Mutating a minibinder against ATP synthase subunit delta

A phenylalanine on a helix of the target is the landmark of this site, sharing its face with small and aliphatic side chains, a tyrosine and several basic residues. The target is ATP synthase subunit delta from a Flavobacteriaceae bacterium, and the binder was a helical miniprotein of 73 residues. All structures and outcomes here were computed, and none was measured.

Target sequence: MKNNLAALRYSKALINFSENKKASKKIYEEMKVISNFFSQNKKALNLFSNPVILISKKKKLIFKLLKNTSKETTRLIDLLEKNKRLYMIRDISLNYINLYKSKKGISNAKITTAVKLSKELEIKVMEKLKNIHKGEIKILNVIDPKIIGGFIINFKGLQYDASVKNQFKLLKSQIVT

Starting binder: SLKKAKKITKKLIKYLKKYNPELAKEVEEIYDFIISLGKGKSEDKVEKELIKLVKEAFKDFGVDYEEVLKIVQ

The two are predicted to dock like this:
Amino acid sequence: MKNNLAALRYSKALINFSENKKASKKIYEEMKVISNFFSQNKKALNLFSNPVILISKKKKLIFKLLKNTSKETTRLIDLLEKNKRLYMIRDISLNYINLYKSKKGISNAKITTAVKLSKELEIKVMEKLKNIHKGEIKILNVIDPKIIGGFIINFKGLQYDASVKNQFKLLKSQIVT
Amino acid sequence: SLKKAKKITKKLIKYLKKYNPELAKEVEEIYDFIISLGKGKSEDKVEKELIKLVKEAFKDFGVDYEEVLKIVQ
Repeated sequence: MKNNLAALRYSKALINFSENKKASKKIYEEMKVISNFFSQNKKALNLFSNPVILISKKKKLIFKLLKNTSKETTRLIDLLEKNKRLYMIRDISLNYINLYKSKKGISNAKITTAVKLSKELEIKVMEKLKNIHKGEIKILNVIDPKIIGGFIINFKGLQYDASVKNQFKLLKSQIVT
Repeated sequence: SLKKAKKITKKLIKYLKKYNPELAKEVEEIYDFIISLGKGKSEDKVEKELIKLVKEAFKDFGVDYEEVLKIVQ
């Protein structure tokens, strides 16, 4: 519990003191490398929590994972080594990734279509979304024939429903009422 | 000022070492990290971030920051 809060404080400091967008992005890529290592190596968490393993060996392993480590990440690792808290590096990496995504505004746009999303429609939807959102947008296409035609966009908790199914519902509502 | 914030934070650490050593360790680590990261940055930004994270650590430990501040001043 308290270790999770401490890890978050380290991650907040990292993102607030990165010098520019390029530095923030480099740290983000480094934190992804660390996070992926722990996700791909189930025993790595046990290794880093094991007090019998020399802290200098844990540090050496982290630097081997990273190529041309940023000064900010180097200062973090050195501090964690000094304070015997290098076991926190996974939680710090995960917190930083989430803070970076939130600050950068990386958002998923879910596009539901009756058939496979065409490249032409994808480009047009991306252009529309870029007018709303300055950050990076990732498109996820979901195919649902039940909408009959058109598309539905779900983006940042909002929905734009231009499906043929919805057009029939709106038209039916106007005629009956 | 940053100079004043550093002095106050060191007094907090000294007091807490006796009465709440776990919180003293957390505040000391925040101090070391923020000062290291803040080299070459605006002193105003370093001061604000230092104070902010120290207050968050106090809150996380359930310790009244303002009461301890009163004691060490």

In the starting model, the binder's second helix laid F33 against target Y10, A13, L14, L76 and L79, while its third helix ran past target F17, N16, K12 and R9. Mutations always refer to the binder, and each variant was built on and compared with the best design so far, the incumbent.

K45T+D60Q changed both ends of the third helix. K45 had hydrogen bonded to the backbone of target N16, and D60 had touched target L5 and formed a salt bridge with R9. Predicted affinity fell. T45 only grazed F17, and Q60 kept L5 but held R9 through a neutral hydrogen bond. Either the shorter reach or the missing charge could have been responsible.

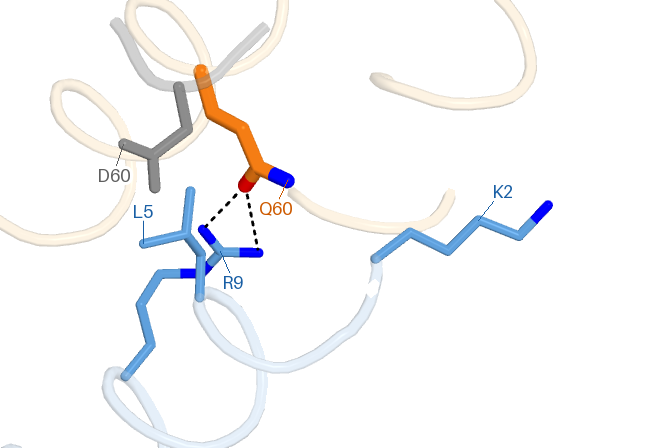
D60Q near target K2, L5 and R9, with the old side chain gray, the new one orange and target residues blue. Only one of the repeated predictions is pictured each time, with dashes for its possible hydrogen bonds; the description keeps to bonds found in a majority of the models.

K45R+E49S replaced the same lysine along with E49, which had hydrogen bonded to target N16 and leaned on N16 and F17. The variant ranked worse. R45 reached F17 and E19, but S49 hardly met its neighbors, and salt bridges to target R85 and K82 were lost elsewhere. Serine was probably too short to substitute for glutamate.

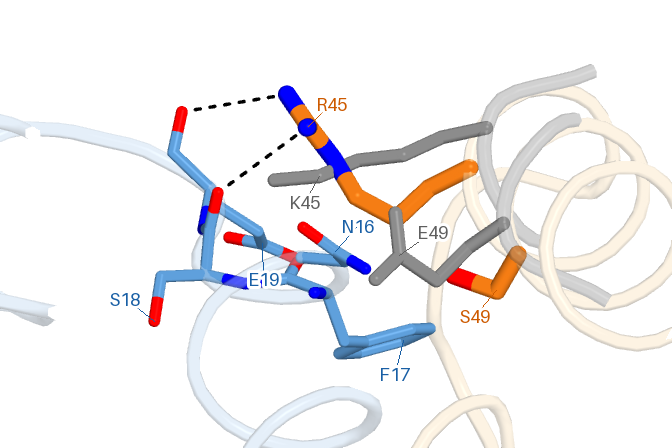
K45R+E49S near target N16, F17 and E19, with the old binder overlaid on the new pose.

L53H altered a third-helix leucine that only brushed target R9, K12 and A13. It was predicted to be damaging. Histidine sat more closely against K12 and A13, so the contacts offer no clear explanation.

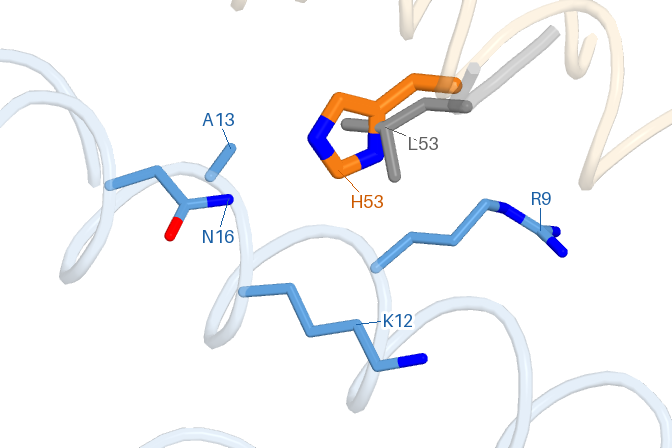
L53H beside target R9, K12, A13 and N16.

E26Y+L37V+G38W reworked the second helix. E26 had paired with target R9 and R85, L37 had rested against A13, F17, E72 and R75, and G38 had skimmed F17. Predicted affinity was far lower, and the binder could not be placed reliably. Lost charge pairing, reduced hydrophobic cover and crowding by tryptophan are all plausible causes.

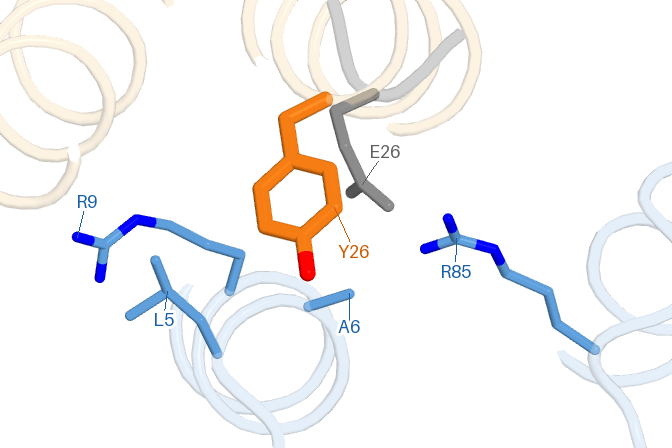
E26Y with target L5, A6, R9 and R85.

In K25R+F33L+D60P, the outgoing residues were a lysine near the like-charged target R85, the phenylalanine in the hydrophobic patch, and the aspartate paired with target R9. The combination was expected to hurt. R25 hydrogen bonded to the N83 backbone but stayed near R85, L33 no longer reached L14, and P60 made no lasting contact. Several salt bridges elsewhere also disappeared, leaving no single culprit.

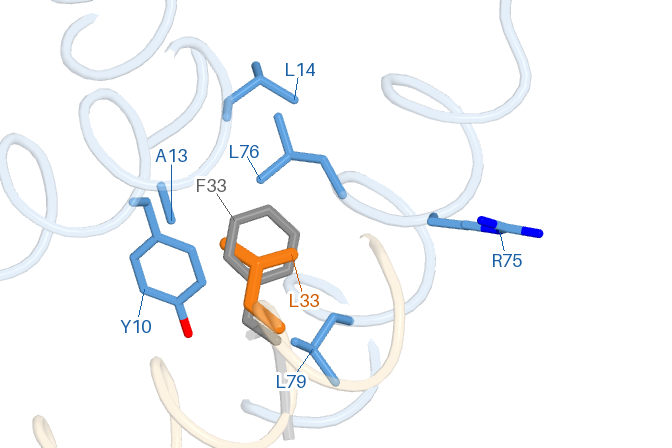
F33L among target Y10, A13, L14, L76 and L79.

E22P+E49Y removed a second-helix salt bridge to target K2 and replaced the glutamate lying against N16 and F17. This pair ranked worse. Y49 preserved the contacts, including the hydrogen bond, while P22 had no stable partner. The lost bridge or proline's effect on the helix may have mattered, though tyrosine cannot be cleared.

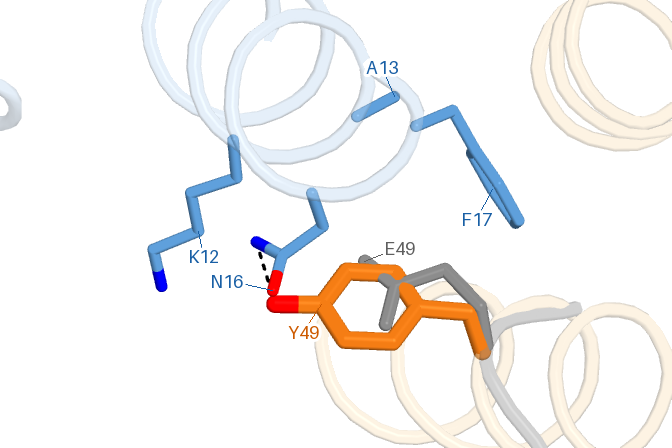
E49Y near target K12, A13, N16 and F17.

A57H enlarged a third-helix alanine that sat against target R9. Predicted affinity dropped. Histidine still touched R9, but binder E26 lost its bridge to that arginine and D32 lost target K82. The ring may have nudged R9 away from its acidic partner.

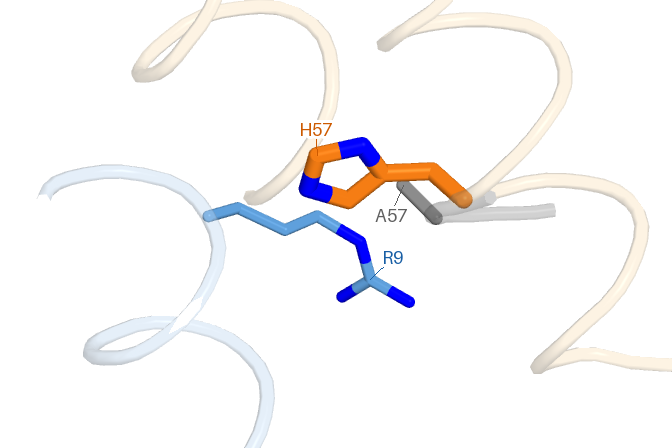
A57H next to target R9.

E26K+D60V replaced both acids that paired with target R9, with E26 also serving R85. The variant ranked far worse and yielded no trustworthy complex. Taking away the arginines' partners while putting a positive charge beside them probably made the surfaces electrostatically incompatible.

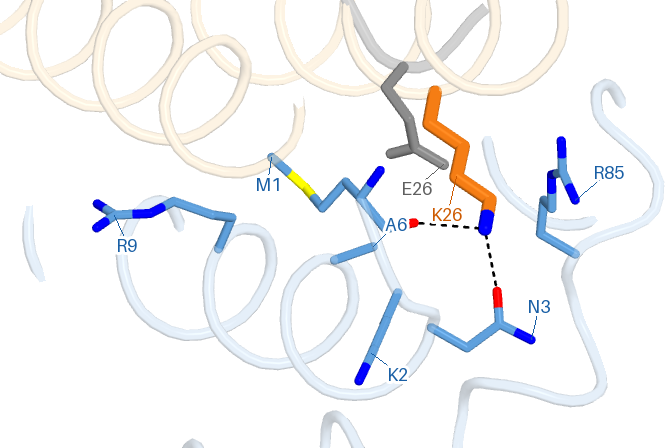
E26K with target K2, A6, R9 and R85.

D32P+K45Y changed a second-helix aspartate bridged to target K82 and the lysine bonded to the N16 backbone. The pair was predicted to be tolerated, ranking about level with the incumbent, which stayed. P32 lost the bridge, while Y45 kept the hydrogen bond and lay against N16 and F17. A gain from the ring may have offset a cost from proline, or both may have mattered little.

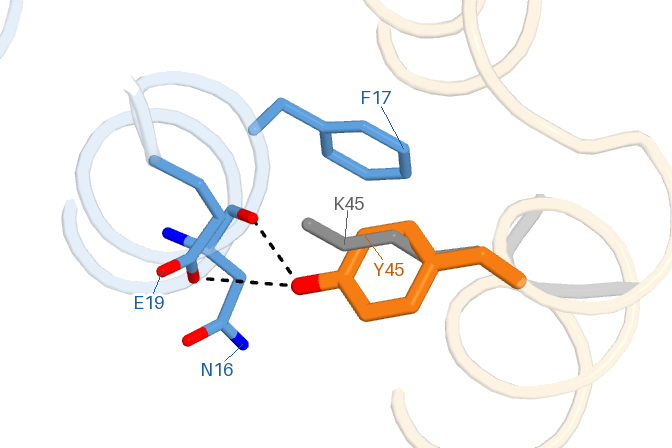
K45Y beside target N16, F17 and E19.

E49Y+D60W put aromatics in place of the third-helix acids that engaged target N16 and R9. Predicted affinity fell sharply, with no dependable binding geometry. Since Y49 had been accommodated in an earlier model, suspicion falls more on the bulky tryptophan and the lost R9 bridge.

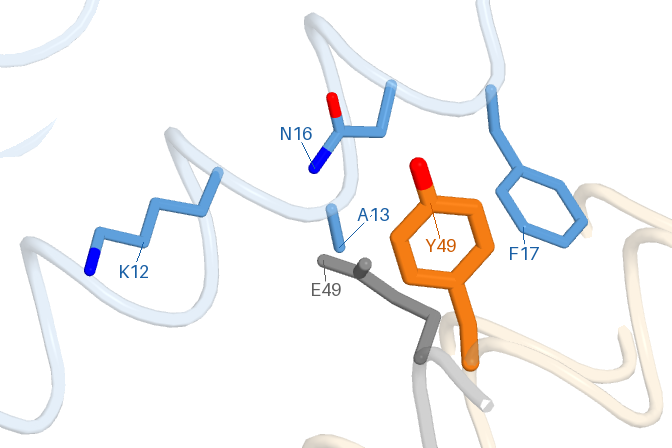
E49Y shown with target K12, A13, N16 and F17.

E49H changed only the glutamate against target N16 and F17. It was expected to hurt. Histidine touched both residues but dropped the hydrogen bond to N16. That bond may contribute, although the tyrosine variant that retained it had also ranked worse.

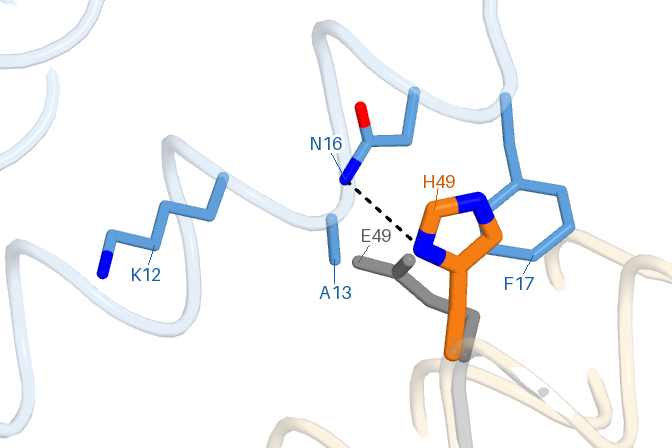
E49H near target K12, A13, N16 and F17.

A57V returned to the alanine against target R9. Predicted affinity rose, and this variant became the incumbent. Valine touched the same arginine, with no partners gained or lost elsewhere. A compact hydrophobic group probably fitted the aliphatic part of R9 more snugly than alanine, without the disturbance seen with histidine.

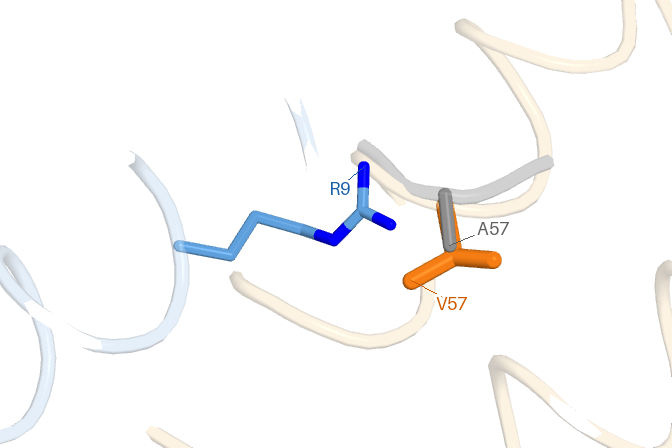
A57V next to target R9.

K41H+E56M was built on the V57 design. K41, in the loop between the second and third helices, had touched target F17 and paired with E19, though close to the positive K71 and R75. E56, on the third helix, had paired with target K12. The variant ranked far worse, and its placement was uncertain. Giving up both salt bridges may have been too costly, but their shares cannot be separated.

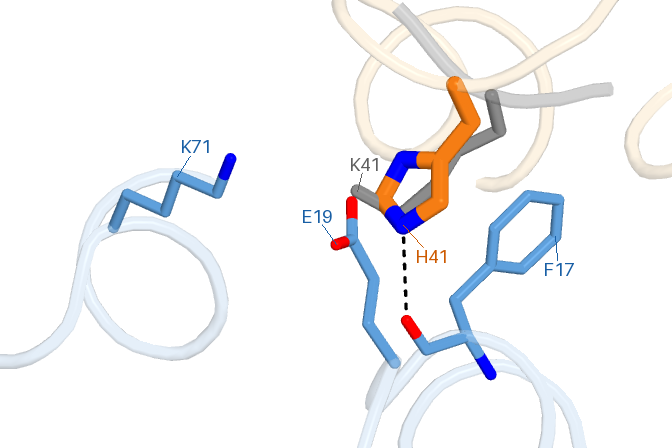
K41H near target F17, E19 and K71.

L53H came up again, with the leucine now resting against target A13. Predicted affinity was essentially unchanged, and the incumbent stayed. H53 met K12 and A13 and hydrogen bonded to N16, while binder V46 and F61 lost contact with target F17 and K2. Gains and losses may have balanced.

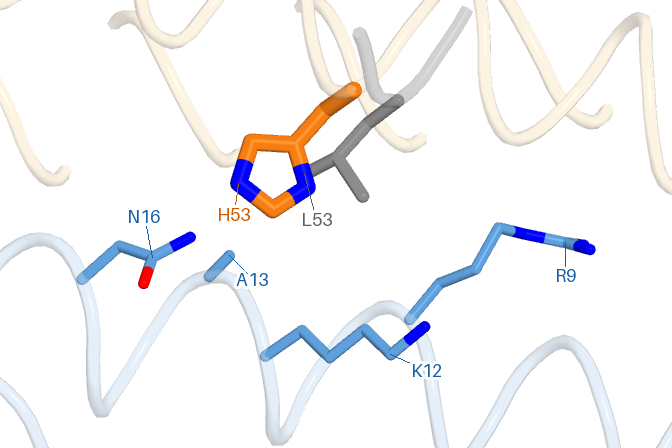
L53H with target R9, K12, A13 and N16.

K41V+K45F replaced the loop lysine paired with target E19 and the lysine bonded to the N16 backbone. The pair was predicted to be advantageous and was carried forward. V41 nestled against F17 and K21, F45 covered N16, F17 and N20, and binder K39 gained contacts with K21 and R75. Burying F17 and removing positive charge near K71 and R75 probably outweighed the lost polar bonds. The E19 bridge was evidently dispensable in this setting.

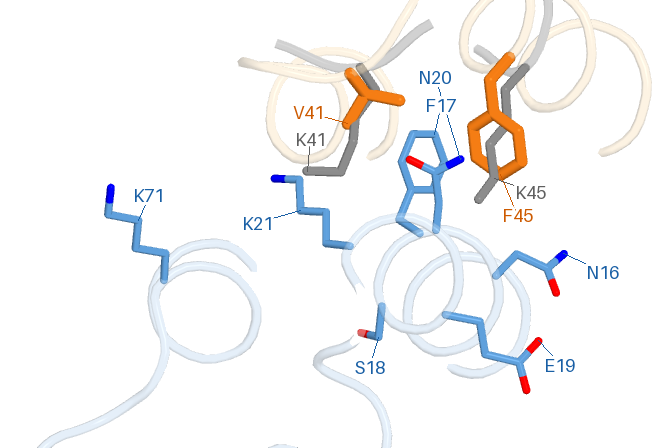
K41V+K45F around target N16, F17, E19, N20 and K21.

I30M+I34V+L53H changed second-helix isoleucines lying against target R9 and Y10 (I30) and F17 (I34), plus the leucine against A13. Predicted affinity was higher, making this the new incumbent. M30 and V34 kept the same partners, H53 added K12, and F45 slipped off N16. A subtler improvement in fit is possible, but no one mutation can be credited, and L53H alone had never ranked better.

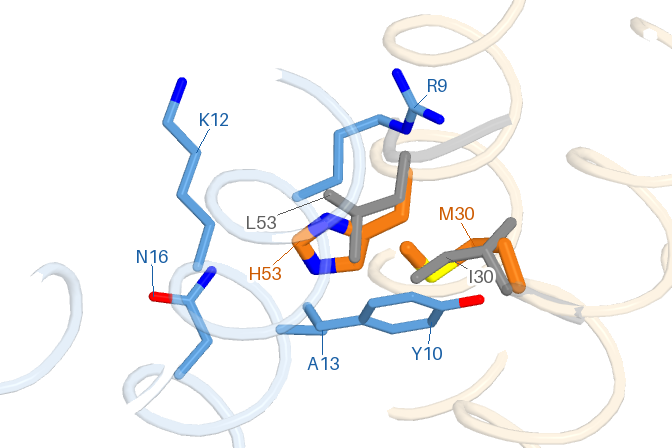
I30M and L53H near target R9, Y10, K12, A13 and N16.

L37V+F45S shrank a leucine contacting target A13, L14, F17 and E72 and the phenylalanine covering F17 and N20. Predicted affinity fell steeply. V37 kept only F17 of its old partners and gained a backbone hydrogen bond to K21, S45 scarcely reached N20, and binder V41 lost F17. The hydrophobic enclosure around F17 had apparently opened up.

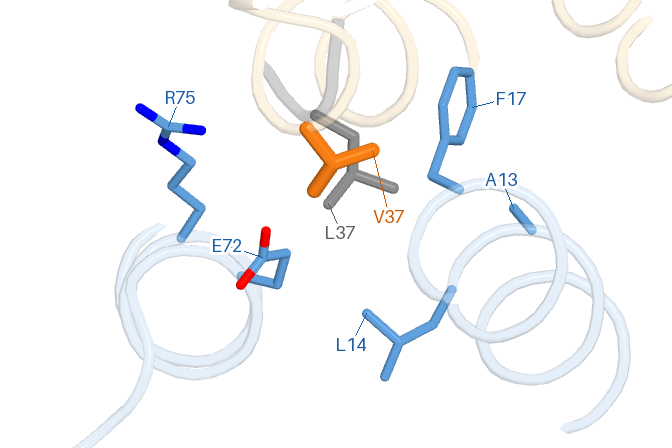
L37V among target A13, L14, F17, E72 and R75.

E56D shortened the glutamate that lay along target R9 and K12 and paired with K12. It was predicted to be tolerated, with no clear change, so E56 was retained. Aspartate lost the bridge and only just reached R9, suggesting that this bridge contributed little here.

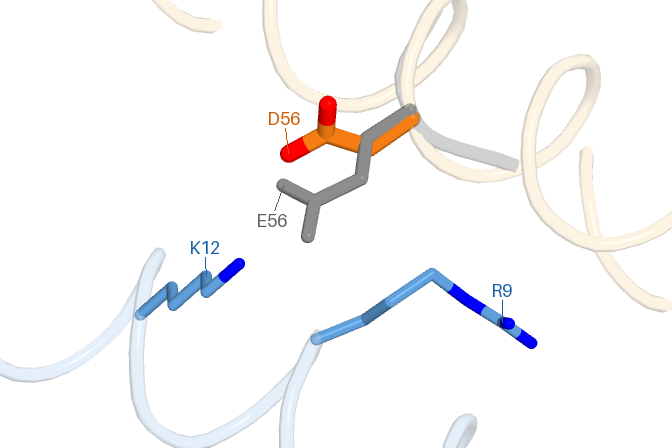
E56D beside target R9 and K12.

The overall best design carried I30M+I34V+K41V+K45F+L53H+A57V. It ranked far better than the start and had a confidently predicted interface.

Final binder: SLKKAKKITKKLIKYLKKYNPELAKEVEEMYDFVISLGKGVSEDFVEKELIKHVKEVFKDFGVDYEEVLKIVQ

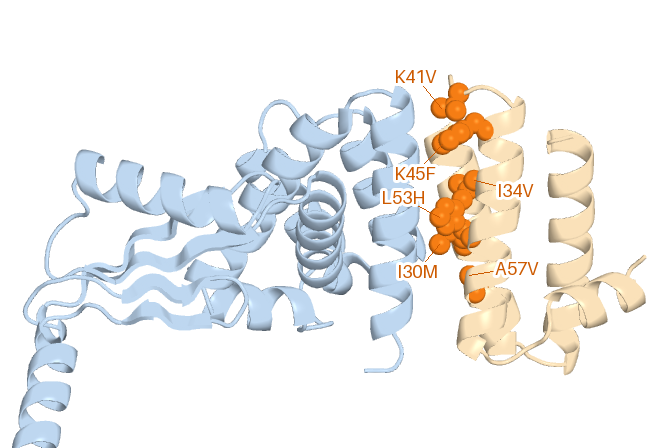
The final complex, with the target pale blue, the binder pale orange and side chains that differ from the start as orange spheres.

For this target, the predictions favor a hydrophobic center bordered by acids. Binder F33 and L37 covered the patch around target A13 and L14, while V34, L37, V41 and F45 enclosed F17. Positions 33, 37 and 45 appear to need substantial side chains, though each was shrunk only alongside other mutations. Against target R9, position 57 favored compact valine over alanine or histidine, the clearest isolated gain. M30 and H53 fitted, but their individual value remains unsettled.

At the border, the models favor keeping E26 and D60 for target R9, with E26 and the untested E29 facing R85, and E49 against N16. The bridges from D32 and E56 looked more negotiable. The things to avoid, by these predictions, are positive charge or bulky rings in place of the acids around R9, and small side chains that leave F17 exposed.